# Mutating an antibody against a MarR family regulator

The starting design is an antibody Fv modelled against a mostly helical patch of a DNA-binding MarR family transcriptional regulator from Paraburkholderia.

Target: MFDHCLYFNSSALSRLVEREWGAVYAGFGLTPPQGFVLRVVLATPGCLSSQVADLLGIARPTATRLLDNLSDKGLVERRQGETDGREWRVYATRAGKALERPINEASAQIAKNLRARVGPELFEAAVTSMHNVRKALG

Starting design: VH: QVQLQHSGGGLEQPGGSLRISCAASGFTKGFQLMSWVRQAPGKGLQWVSTIFLNVRFIHYADSVRGRFTVSRDTSKNMVYLQMNSLRVEDTALYYCVKIEREDDFWGQGTLVTVSS VL: DIQMTQSPATLSVSPGETVTLSCRASQSVEDDLAWYRHKAGQAPMILVSGASRRLSGAPARFSGSGYGTEFTLTITSLQSEDFAVYYCLQFGHLPETFGQGTKVEVK

The predicted pose of the binder on its target:
Amino acid sequence: MFDHCLYFNSSALSRLVEREWGAVYAGFGLTPPQGFVLRVVLATPGCLSSQVADLLGIARPTATRLLDNLSDKGLVERRQGETDGREWRVYATRAGKALERPINEASAQIAKNLRARVGPELFEAAVTSMHNVRKALG
Amino acid sequence: QVQLQHSGGGLEQPGGSLRISCAASGFTKGFQLMSWVRQAPGKGLQWVSTIFLNVRFIHYADSVRGRFTVSRDTSKNMVYLQMNSLRVEDTALYYCVKIEREDDFWGQGTLVTVSS
Amino acid sequence: DIQMTQSPATLSVSPGETVTLSCRASQSVEDDLAWYRHKAGQAPMILVSGASRRLSGAPARFSGSGYGTEFTLTITSLQSEDFAVYYCLQFGHLPETFGQGTKVEVK
Repeated sequence: MFDHCLYFNSSALSRLVEREWGAVYAGFGLTPPQGFVLRVVLATPGCLSSQVADLLGIARPTATRLLDNLSDKGLVERRQGETDGREWRVYATRAGKALERPINEASAQIAKNLRARVGPELFEAAVTSMHNVRKALG
Repeated sequence: QVQLQHSGGGLEQPGGSLRISCAASGFTKGFQLMSWVRQAPGKGLQWVSTIFLNVRFIHYADSVRGRFTVSRDTSKNMVYLQMNSLRVEDTALYYCVKIEREDDFWGQGTLVTVSS
Repeated sequence: DIQMTQSPATLSVSPGETVTLSCRASQSVEDDLAWYRHKAGQAPMILVSGASRRLSGAPARFSGSGYGTEFTLTITSLQSEDFAVYYCLQFGHLPETFGQGTKVEVK
């Protein structure tokens, strides 16, 4: 009924994709947003919460809450900046570091499976189109 | 306080099987990451397996892959190491290790002896 | 697997001395390196993580440094409990690997 509506299709697709990623990240005791924040911290040690928010396209209060959740789980920690004592830089703990390879491998496998199910050409076109629309709307 | 209670262990013949276990108590909030580490007589420490208690990801050292299996009882916070096809070189003191943030907590170890 | 090489293998010293132990990785582990003290009859004790960050349970006389492939642990004013075997552990790559150990013994 709403097959031509951008809002309907993007929302419906988001729920389907979240189901797939949700199942994988639940195996690590994480939600997909928590998992992606952890991956940003692992790739960019010493990042600020504002940089996490920018990279993931989320609100700064949301990034702070996700980092707090990861800190409560013992996967990240904040350290006071040496140059500016009001800066708090985020680092992965040893426990968080131990998750890096498993999480990256699991995420790659889900993407590979989804690409095969959808078909490589349609998958790539859809990702590119969604990225371009997101950039145009921002 | 974090407490790691070892059980099991003992003497077994080559080719035999043995199960050892580790119970964890007193943990604060945190992710449930554990490892098995062993030390053969007169040798250094060797990492055997890394375990995420609430997930199916378990990594094994090549020397034990296919012979050792980790399992858990989530209701009791128990981790088990099932050792099959035992070899003399598996003789060691086996520690379970709980990893929290940058710190870790070690049990006192369980001795496993494999000899004819 | 990342090979960790410790030196010296054995160090004979007197109480109160300052010693430096070395650990070399076969490829970069950045600062993902820990140091342990292992006294006979006891479980290993972590002293330093992140190459240089002393853990709250470790005495102030322990300090670590290094990055990449070369790491050191310095023990100032050795105490009686410091005569033990010391291990480095890299946790930057799976599987995590220990060095072979450095034995610190009384002269």

Numbering is sequential along each chain. All structures and binding effects here are computed, not measured.

Target R94 lies against heavy-chain I99 and light-chain F91, forms salt bridges with heavy-chain D104 and light-chain E96, and hydrogen-bonds to light-chain Y36. Heavy-chain F31, L33, F52, V55 and F57 cover a largely nonpolar target surface including F28, L75, A98, L99 and P102. Light-chain D32 pairs with target K97, and light-chain L94 meets target R101.

Each candidate is built from, and compared with, the template: the best design so far.

## 1. Heavy-chain 30

Q: Does G to R at heavy-chain position 30 gain or lose predicted affinity?

A: Neither; predicted affinity is about conserved. Glycine has no steady target contact, while arginine hydrogen-bonds to the backbone of target D72. That bond may only repay the cost of ordering a flexible side chain. The template stays.

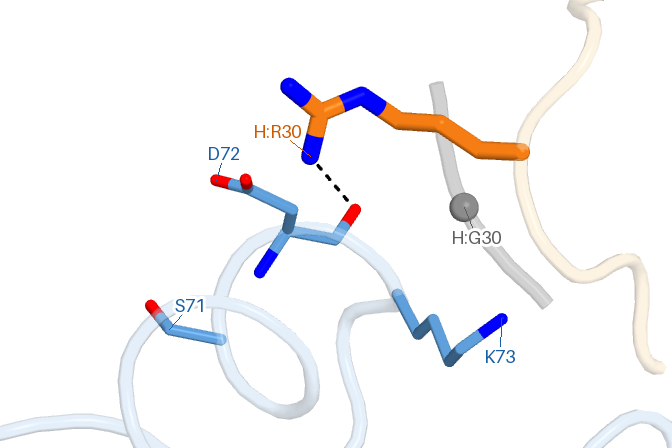
Heavy-chain G to R at position 30, with the old residue gray, the new orange, and target S71, D72 and K73 blue. Throughout, dashed lines are the polar contacts of just the one model drawn; the text follows the consensus of the predictions, so the two can differ.

## 2. Light-chain 94

Q: Would L to E at light-chain position 94 be a step backward?

A: No, a predicted step forward. Glutamate still rests against target R101, and a salt bridge replaces the backbone hydrogen bond. Light-chain D31 also gains a bridge to target K97, while light-chain E96 loses its bridge to target R94. A polar, charged side chain plausibly suits the neighboring arginine better than leucine does. This becomes the template.

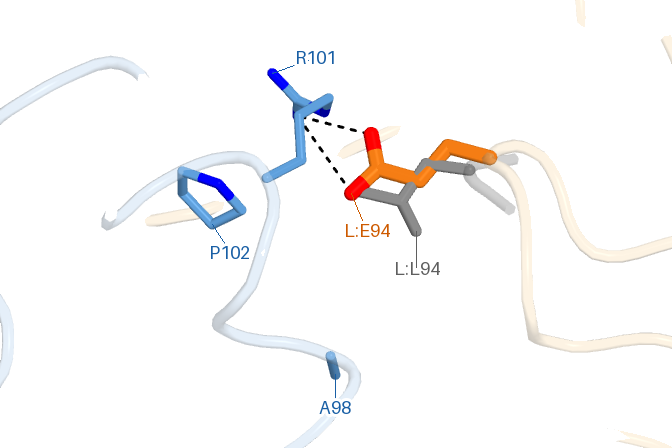
Light-chain L to E at position 94, with target A98, R101 and P102.

## 3. Heavy-chain 101

Q: How does binding shift, if at all, with R to K at heavy-chain position 101?

A: Predicted binding hardly shifts. Lysine keeps contact with target T93 but loses those with S71, G74 and R94. A new salt bridge from heavy-chain E102 to target R79 may compensate. The template keeps arginine.

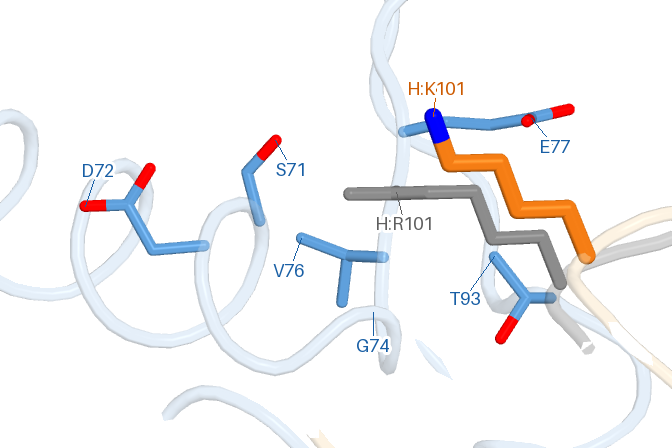
Heavy-chain R to K at position 101, with target S71, G74 and T93.

## 4. Heavy-chain 57

Q: Does F to Y at heavy-chain position 57 improve affinity?

A: No, computed affinity is steady. The ring stays on target P102, leaves F28, and gains packing and a hydrogen bond with target R101. The exchange appears roughly even, and the template is unchanged.

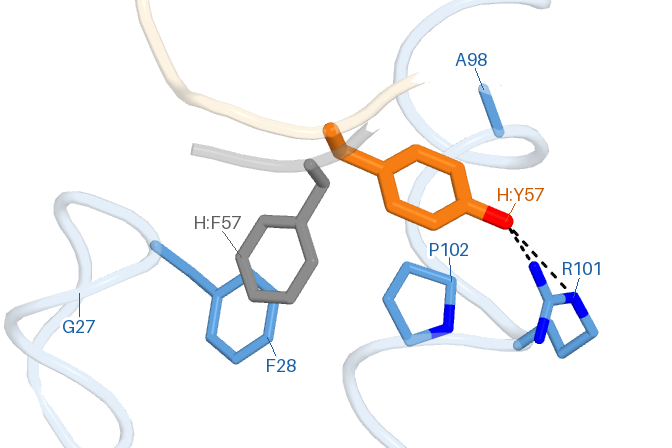
Heavy-chain F to Y at position 57, with target F28, R101 and P102.

## 5. Heavy-chain 103 and 104

Q: Are D to E at heavy-chain position 103 and D to F at heavy-chain position 104 likely to hurt the interaction?

A: Yes, the predicted harm is large. In the template, D103 has no steady target contact, while D104 bridges to target R94. The candidate cannot be placed reliably, so its contacts are unknown. Replacing the arginine's acidic partner with a bulky ring is a plausible cause, but neither mutation is isolated. Both are dropped.

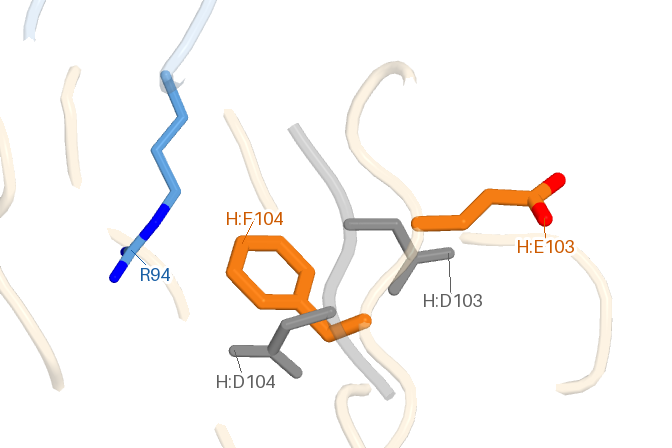
Heavy-chain D to E at position 103 and D to F at position 104, with target R94.

## 6. Heavy-chain 99

Q: Does I to Q at heavy-chain position 99 gain or lose affinity?

A: It loses predicted affinity. Both side chains touch target R94, and glutamine adds a hydrogen bond to it. However, heavy-chain R101 and E102 lose their bonds to that arginine's backbone, suggesting that the new polar group unsettles the loop. Isoleucine stays.

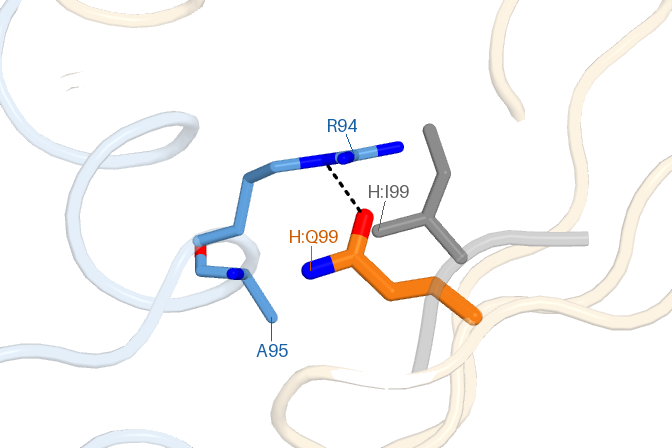
Heavy-chain I to Q at position 99, with target R94 and A95.

## 7. Heavy-chain 31 and 102

Q: Would F to I at heavy-chain position 31, with E to H at heavy-chain position 102, be a setback?

A: No, the prediction is more like standing still. Phenylalanine touches target F28, G29, K73, L75 and L99; isoleucine keeps only L75. Histidine replaces a like-charge approach to target E77 with a hydrogen bond, and light-chain R53 gains a bridge to E77. Better electrostatics may offset lost packing. Neither mutation is kept.

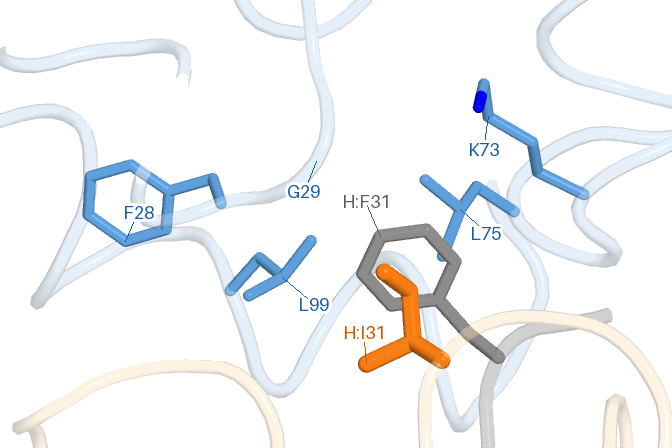
Heavy-chain F to I at position 31, with target F28, L75 and L99.

## 8. Light-chain 32

Q: How does binding respond to D to E at light-chain position 32?

A: Modelled binding stays about level. The longer acid still touches target K97, but the salt bridges to it from light-chain positions 31 and 32 disappear. Those bridges seem to contribute little, perhaps because water competes for the charges. The template stands.

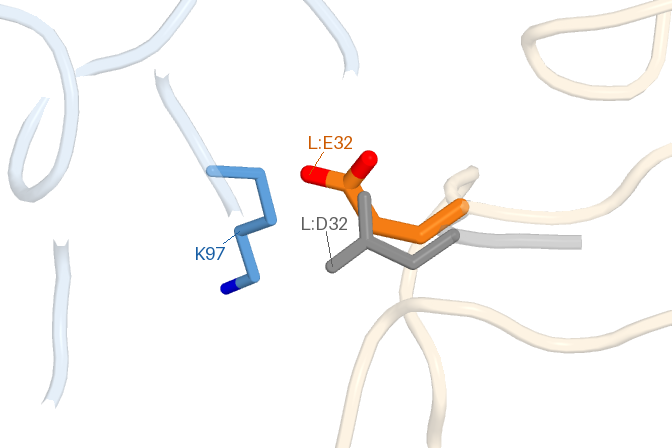
Light-chain D to E at position 32, with target K97.

## 9. Heavy-chain 101

Q: Could you tell me whether R to Q at heavy-chain position 101 improves affinity?

A: No, predicted affinity drops. Glutamine keeps target T93 and the backbone bond with R94, but loses S71 and G74. Heavy-chain E102 also lets go of T93 and R94, without the new salt bridge seen in candidate 3, which may explain the difference. Arginine stays.

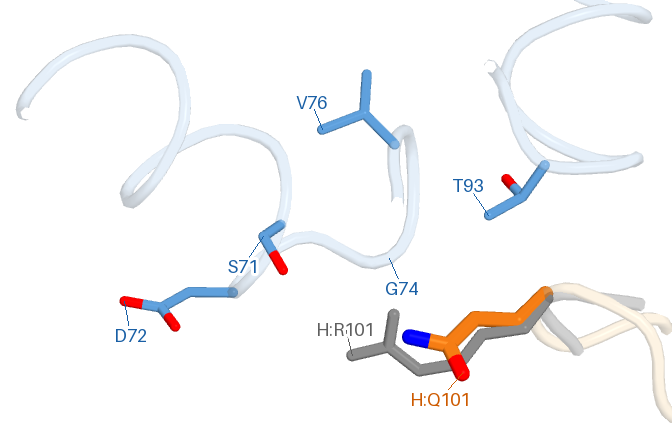
Heavy-chain R to Q at position 101, with target S71, G74 and T93.

## 10. Heavy-chain 57 and light-chain 32

Q: Is F to L at heavy-chain position 57, with D to E at light-chain position 32, likely to hurt?

A: Yes, it is expected to weaken binding. The contacts do not clearly explain why: leucine still touches target F28 and P102, and glutamate here keeps the bridge to K97. Since the light-chain mutation alone is neutral, suspicion falls on losing the aromatic ring, or on the combination. Both are discarded.

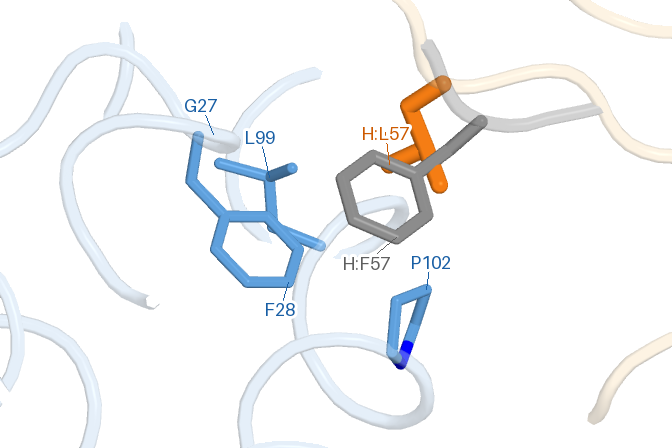
Heavy-chain F to L at position 57, with target F28 and P102.

## 11. Heavy-chain 99 and light-chain 94

Q: Does I to Q at heavy-chain position 99, with E to L at light-chain position 94, gain or lose affinity?

A: It loses a great deal of predicted affinity. Glutamine again hydrogen-bonds to target R94, while leucine gives up the bridge to target R101 and touches P102. Heavy-chain F31 also loses target F28 and G29. Each residue is the poorer choice in an earlier single comparison, so their costs probably accumulate. The template holds.

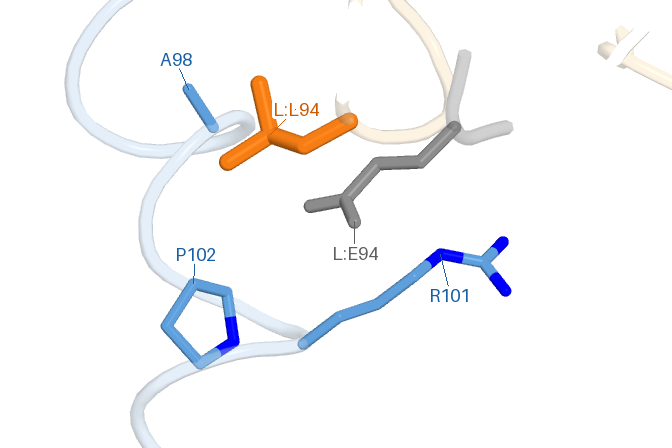
Light-chain E to L at position 94, with target A98, R101 and P102.

## 12. Heavy-chain 101 and light-chain 94

Q: Would R to G at heavy-chain position 101, with E to Q at light-chain position 94, be a step backward?

A: No, predicted binding stays about where it is. Glycine trades arginine's contacts for a backbone bond with target A95. Glutamine loses the salt bridge and only grazes target A98 and R101. The contacts leave this tolerance unexplained, but neither replaced side chain appears indispensable. Neither mutation is adopted.

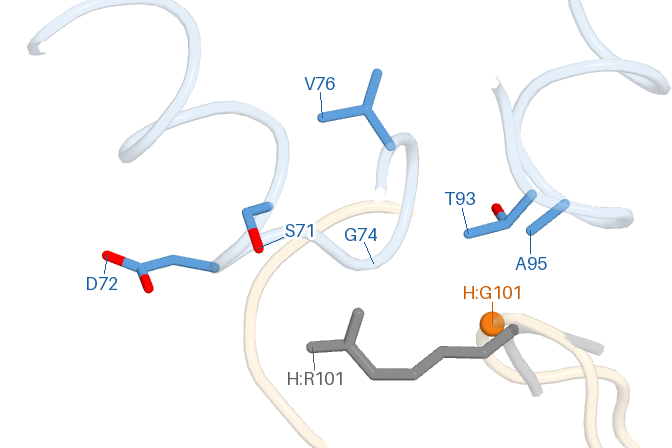
Heavy-chain R to G at position 101, with target S71, T93 and A95.

## 13. Heavy-chain 31 and light-chain 53

Q: How does binding shift with F to Y at heavy-chain position 31 and R to D at light-chain position 53?

A: The prediction shifts downward. Tyrosine keeps most of phenylalanine's contacts. Aspartate removes a like-charge approach to target R79, but loses the packing there and finds no steady partner, perhaps because it is too short. Either mutation could be responsible, and both are dropped.

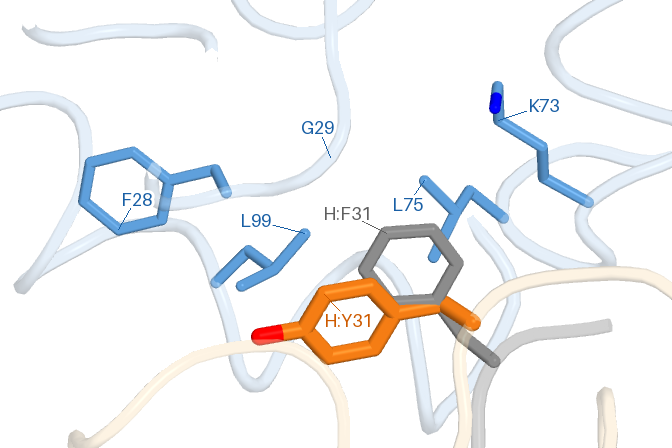
Heavy-chain F to Y at position 31, with target F28, K73, L75 and L99.

## 14. Heavy-chain 31 and light-chain 32

Q: Do F to I at heavy-chain position 31 and D to Y at light-chain position 32 improve affinity?

A: Yes, computed affinity improves. Isoleucine again keeps only target L75, and tyrosine lies against K97, which loses its bridges to light-chain positions 31 and 32. A ring may suit lysine's hydrocarbon stem, though neither mutation is tested alone. The pair enters the template.

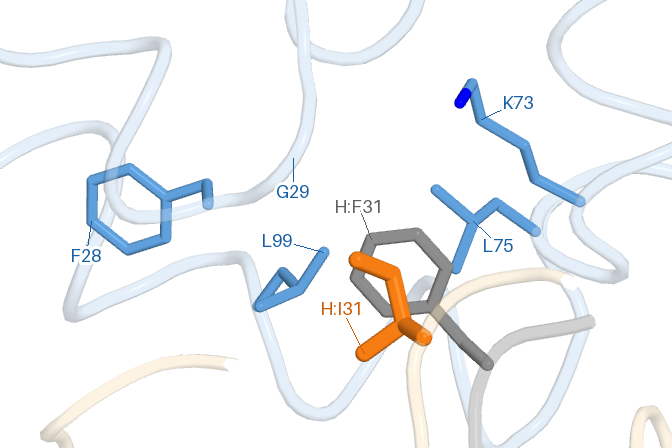
Heavy-chain F to I at position 31, with target F28, L75 and L99.

## 15. Heavy-chain 57 and light-chain 50

Q: Are F to Y at heavy-chain position 57 and G to F at light-chain position 50 likely to hurt?

A: No, they are predicted to help. Either ring at position 57 rests on target P102. At position 50, where glycine has no steady contact, phenylalanine reaches target T93 and R94. Filling that space may drive the gain, but the tyrosine's neutral result comes from an earlier template, so credit remains uncertain. Both are carried forward.

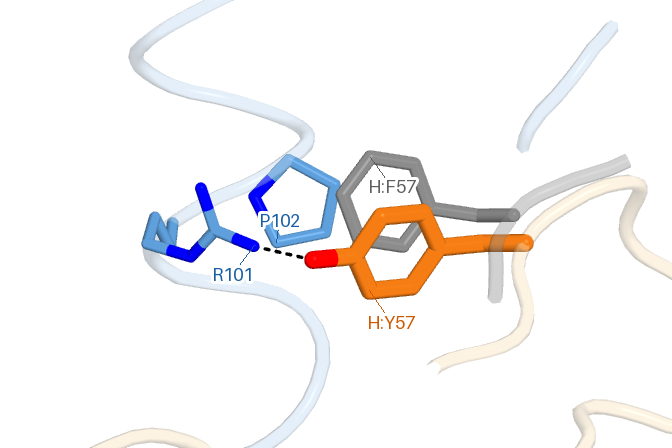
Heavy-chain F to Y at position 57, with target R101 and P102.

## 16. Heavy-chain 57 and light-chain 53

Q: Does Y to F at heavy-chain position 57, with R to Y at light-chain position 53, gain or lose affinity?

A: It loses modelled affinity. Position 57 keeps its contact with target P102. In this template, light-chain R53 bridges to target E77 and lies against R79, whereas tyrosine holds neither. That loss is a plausible cause, although the position 57 mutation may contribute. The template remains.

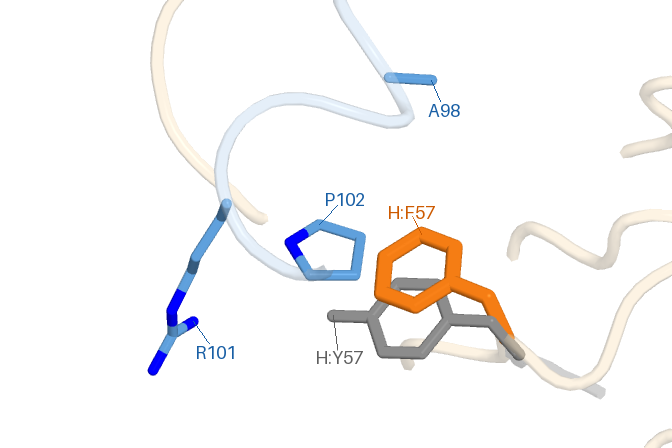
Heavy-chain Y to F at position 57, with target A98, R101 and P102.

## 17. Heavy-chain 57 and 99

Q: Would Y to F at heavy-chain position 57, with I to Y at heavy-chain position 99, be a setback?

A: Yes, predicted binding worsens. Contact with target P102 persists, and tyrosine at position 99 keeps the packing on target R94 while adding a hydrogen bond. These contacts do not explain the decline, though a large polar ring may fit less comfortably than isoleucine. Neither mutation is isolated, and neither is kept.

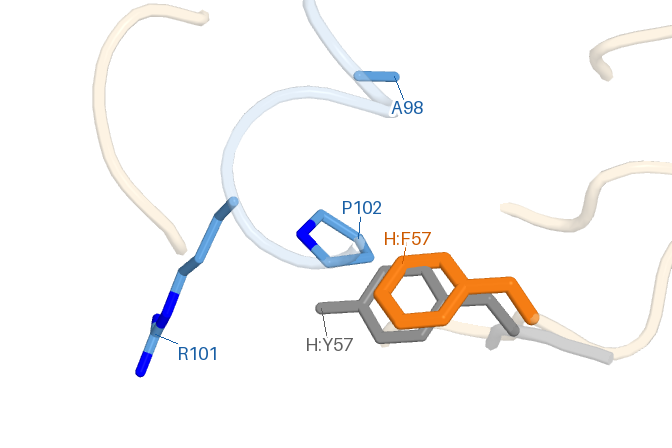
Heavy-chain Y to F at position 57, with target A98, R101 and P102.

## The final design and what the target favors

Candidate 15 is the best overall and is predicted to bind far better than the starting design. It carries heavy-chain I31 and Y57 and light-chain Y32, F50 and E94.

Final design: VH: QVQLQHSGGGLEQPGGSLRISCAASGFTKGIQLMSWVRQAPGKGLQWVSTIFLNVRYIHYADSVRGRFTVSRDTSKNMVYLQMNSLRVEDTALYYCVKIEREDDFWGQGTLVTVSS VL: DIQMTQSPATLSVSPGETVTLSCRASQSVEDYLAWYRHKAGQAPMILVSFASRRLSGAPARFSGSGYGTEFTLTITSLQSEDFAVYYCLQFGHEPETFGQGTKVEVK

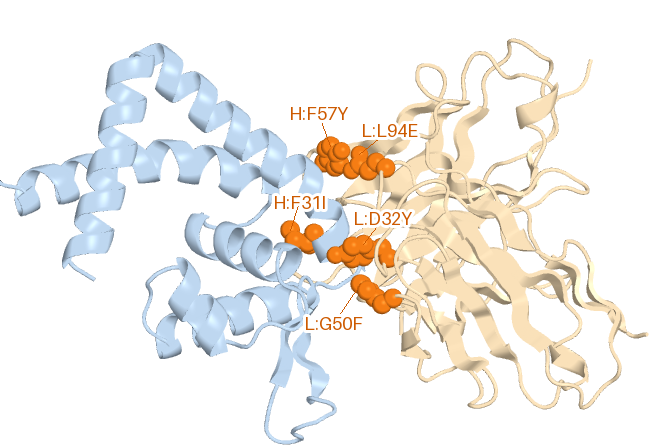
The final complex, with the target pale blue, the binder pale orange, and side chains that differ from the start as orange spheres.

The predictions favor surrounding target R94 with nonpolar packing from heavy-chain I99 and light-chain F50 and F91, an acid at heavy-chain 104, and a hydrogen bond from light-chain Y36. Nearby, they favor light-chain glutamate over leucine at 94, facing target R101, and light-chain arginine at 53, reaching target E77. Target K97 needs no salt bridge: light-chain Y32 does well there when paired with heavy-chain I31.

On the nonpolar surface, the favored design sets heavy-chain I31, L33, F52 and V55 against target L75, A98, L99 and F28, with an aromatic ring at heavy-chain 57 on target P102.

The predictions argue against glutamine at heavy-chain 99 or 101. Less certainly, because the evidence comes from paired mutations, they disfavor heavy-chain Y31, L57, Y99 and F104, and light-chain D53 or Y53. An added hydrogen bond alone is a poor reason to expect tighter binding to this target.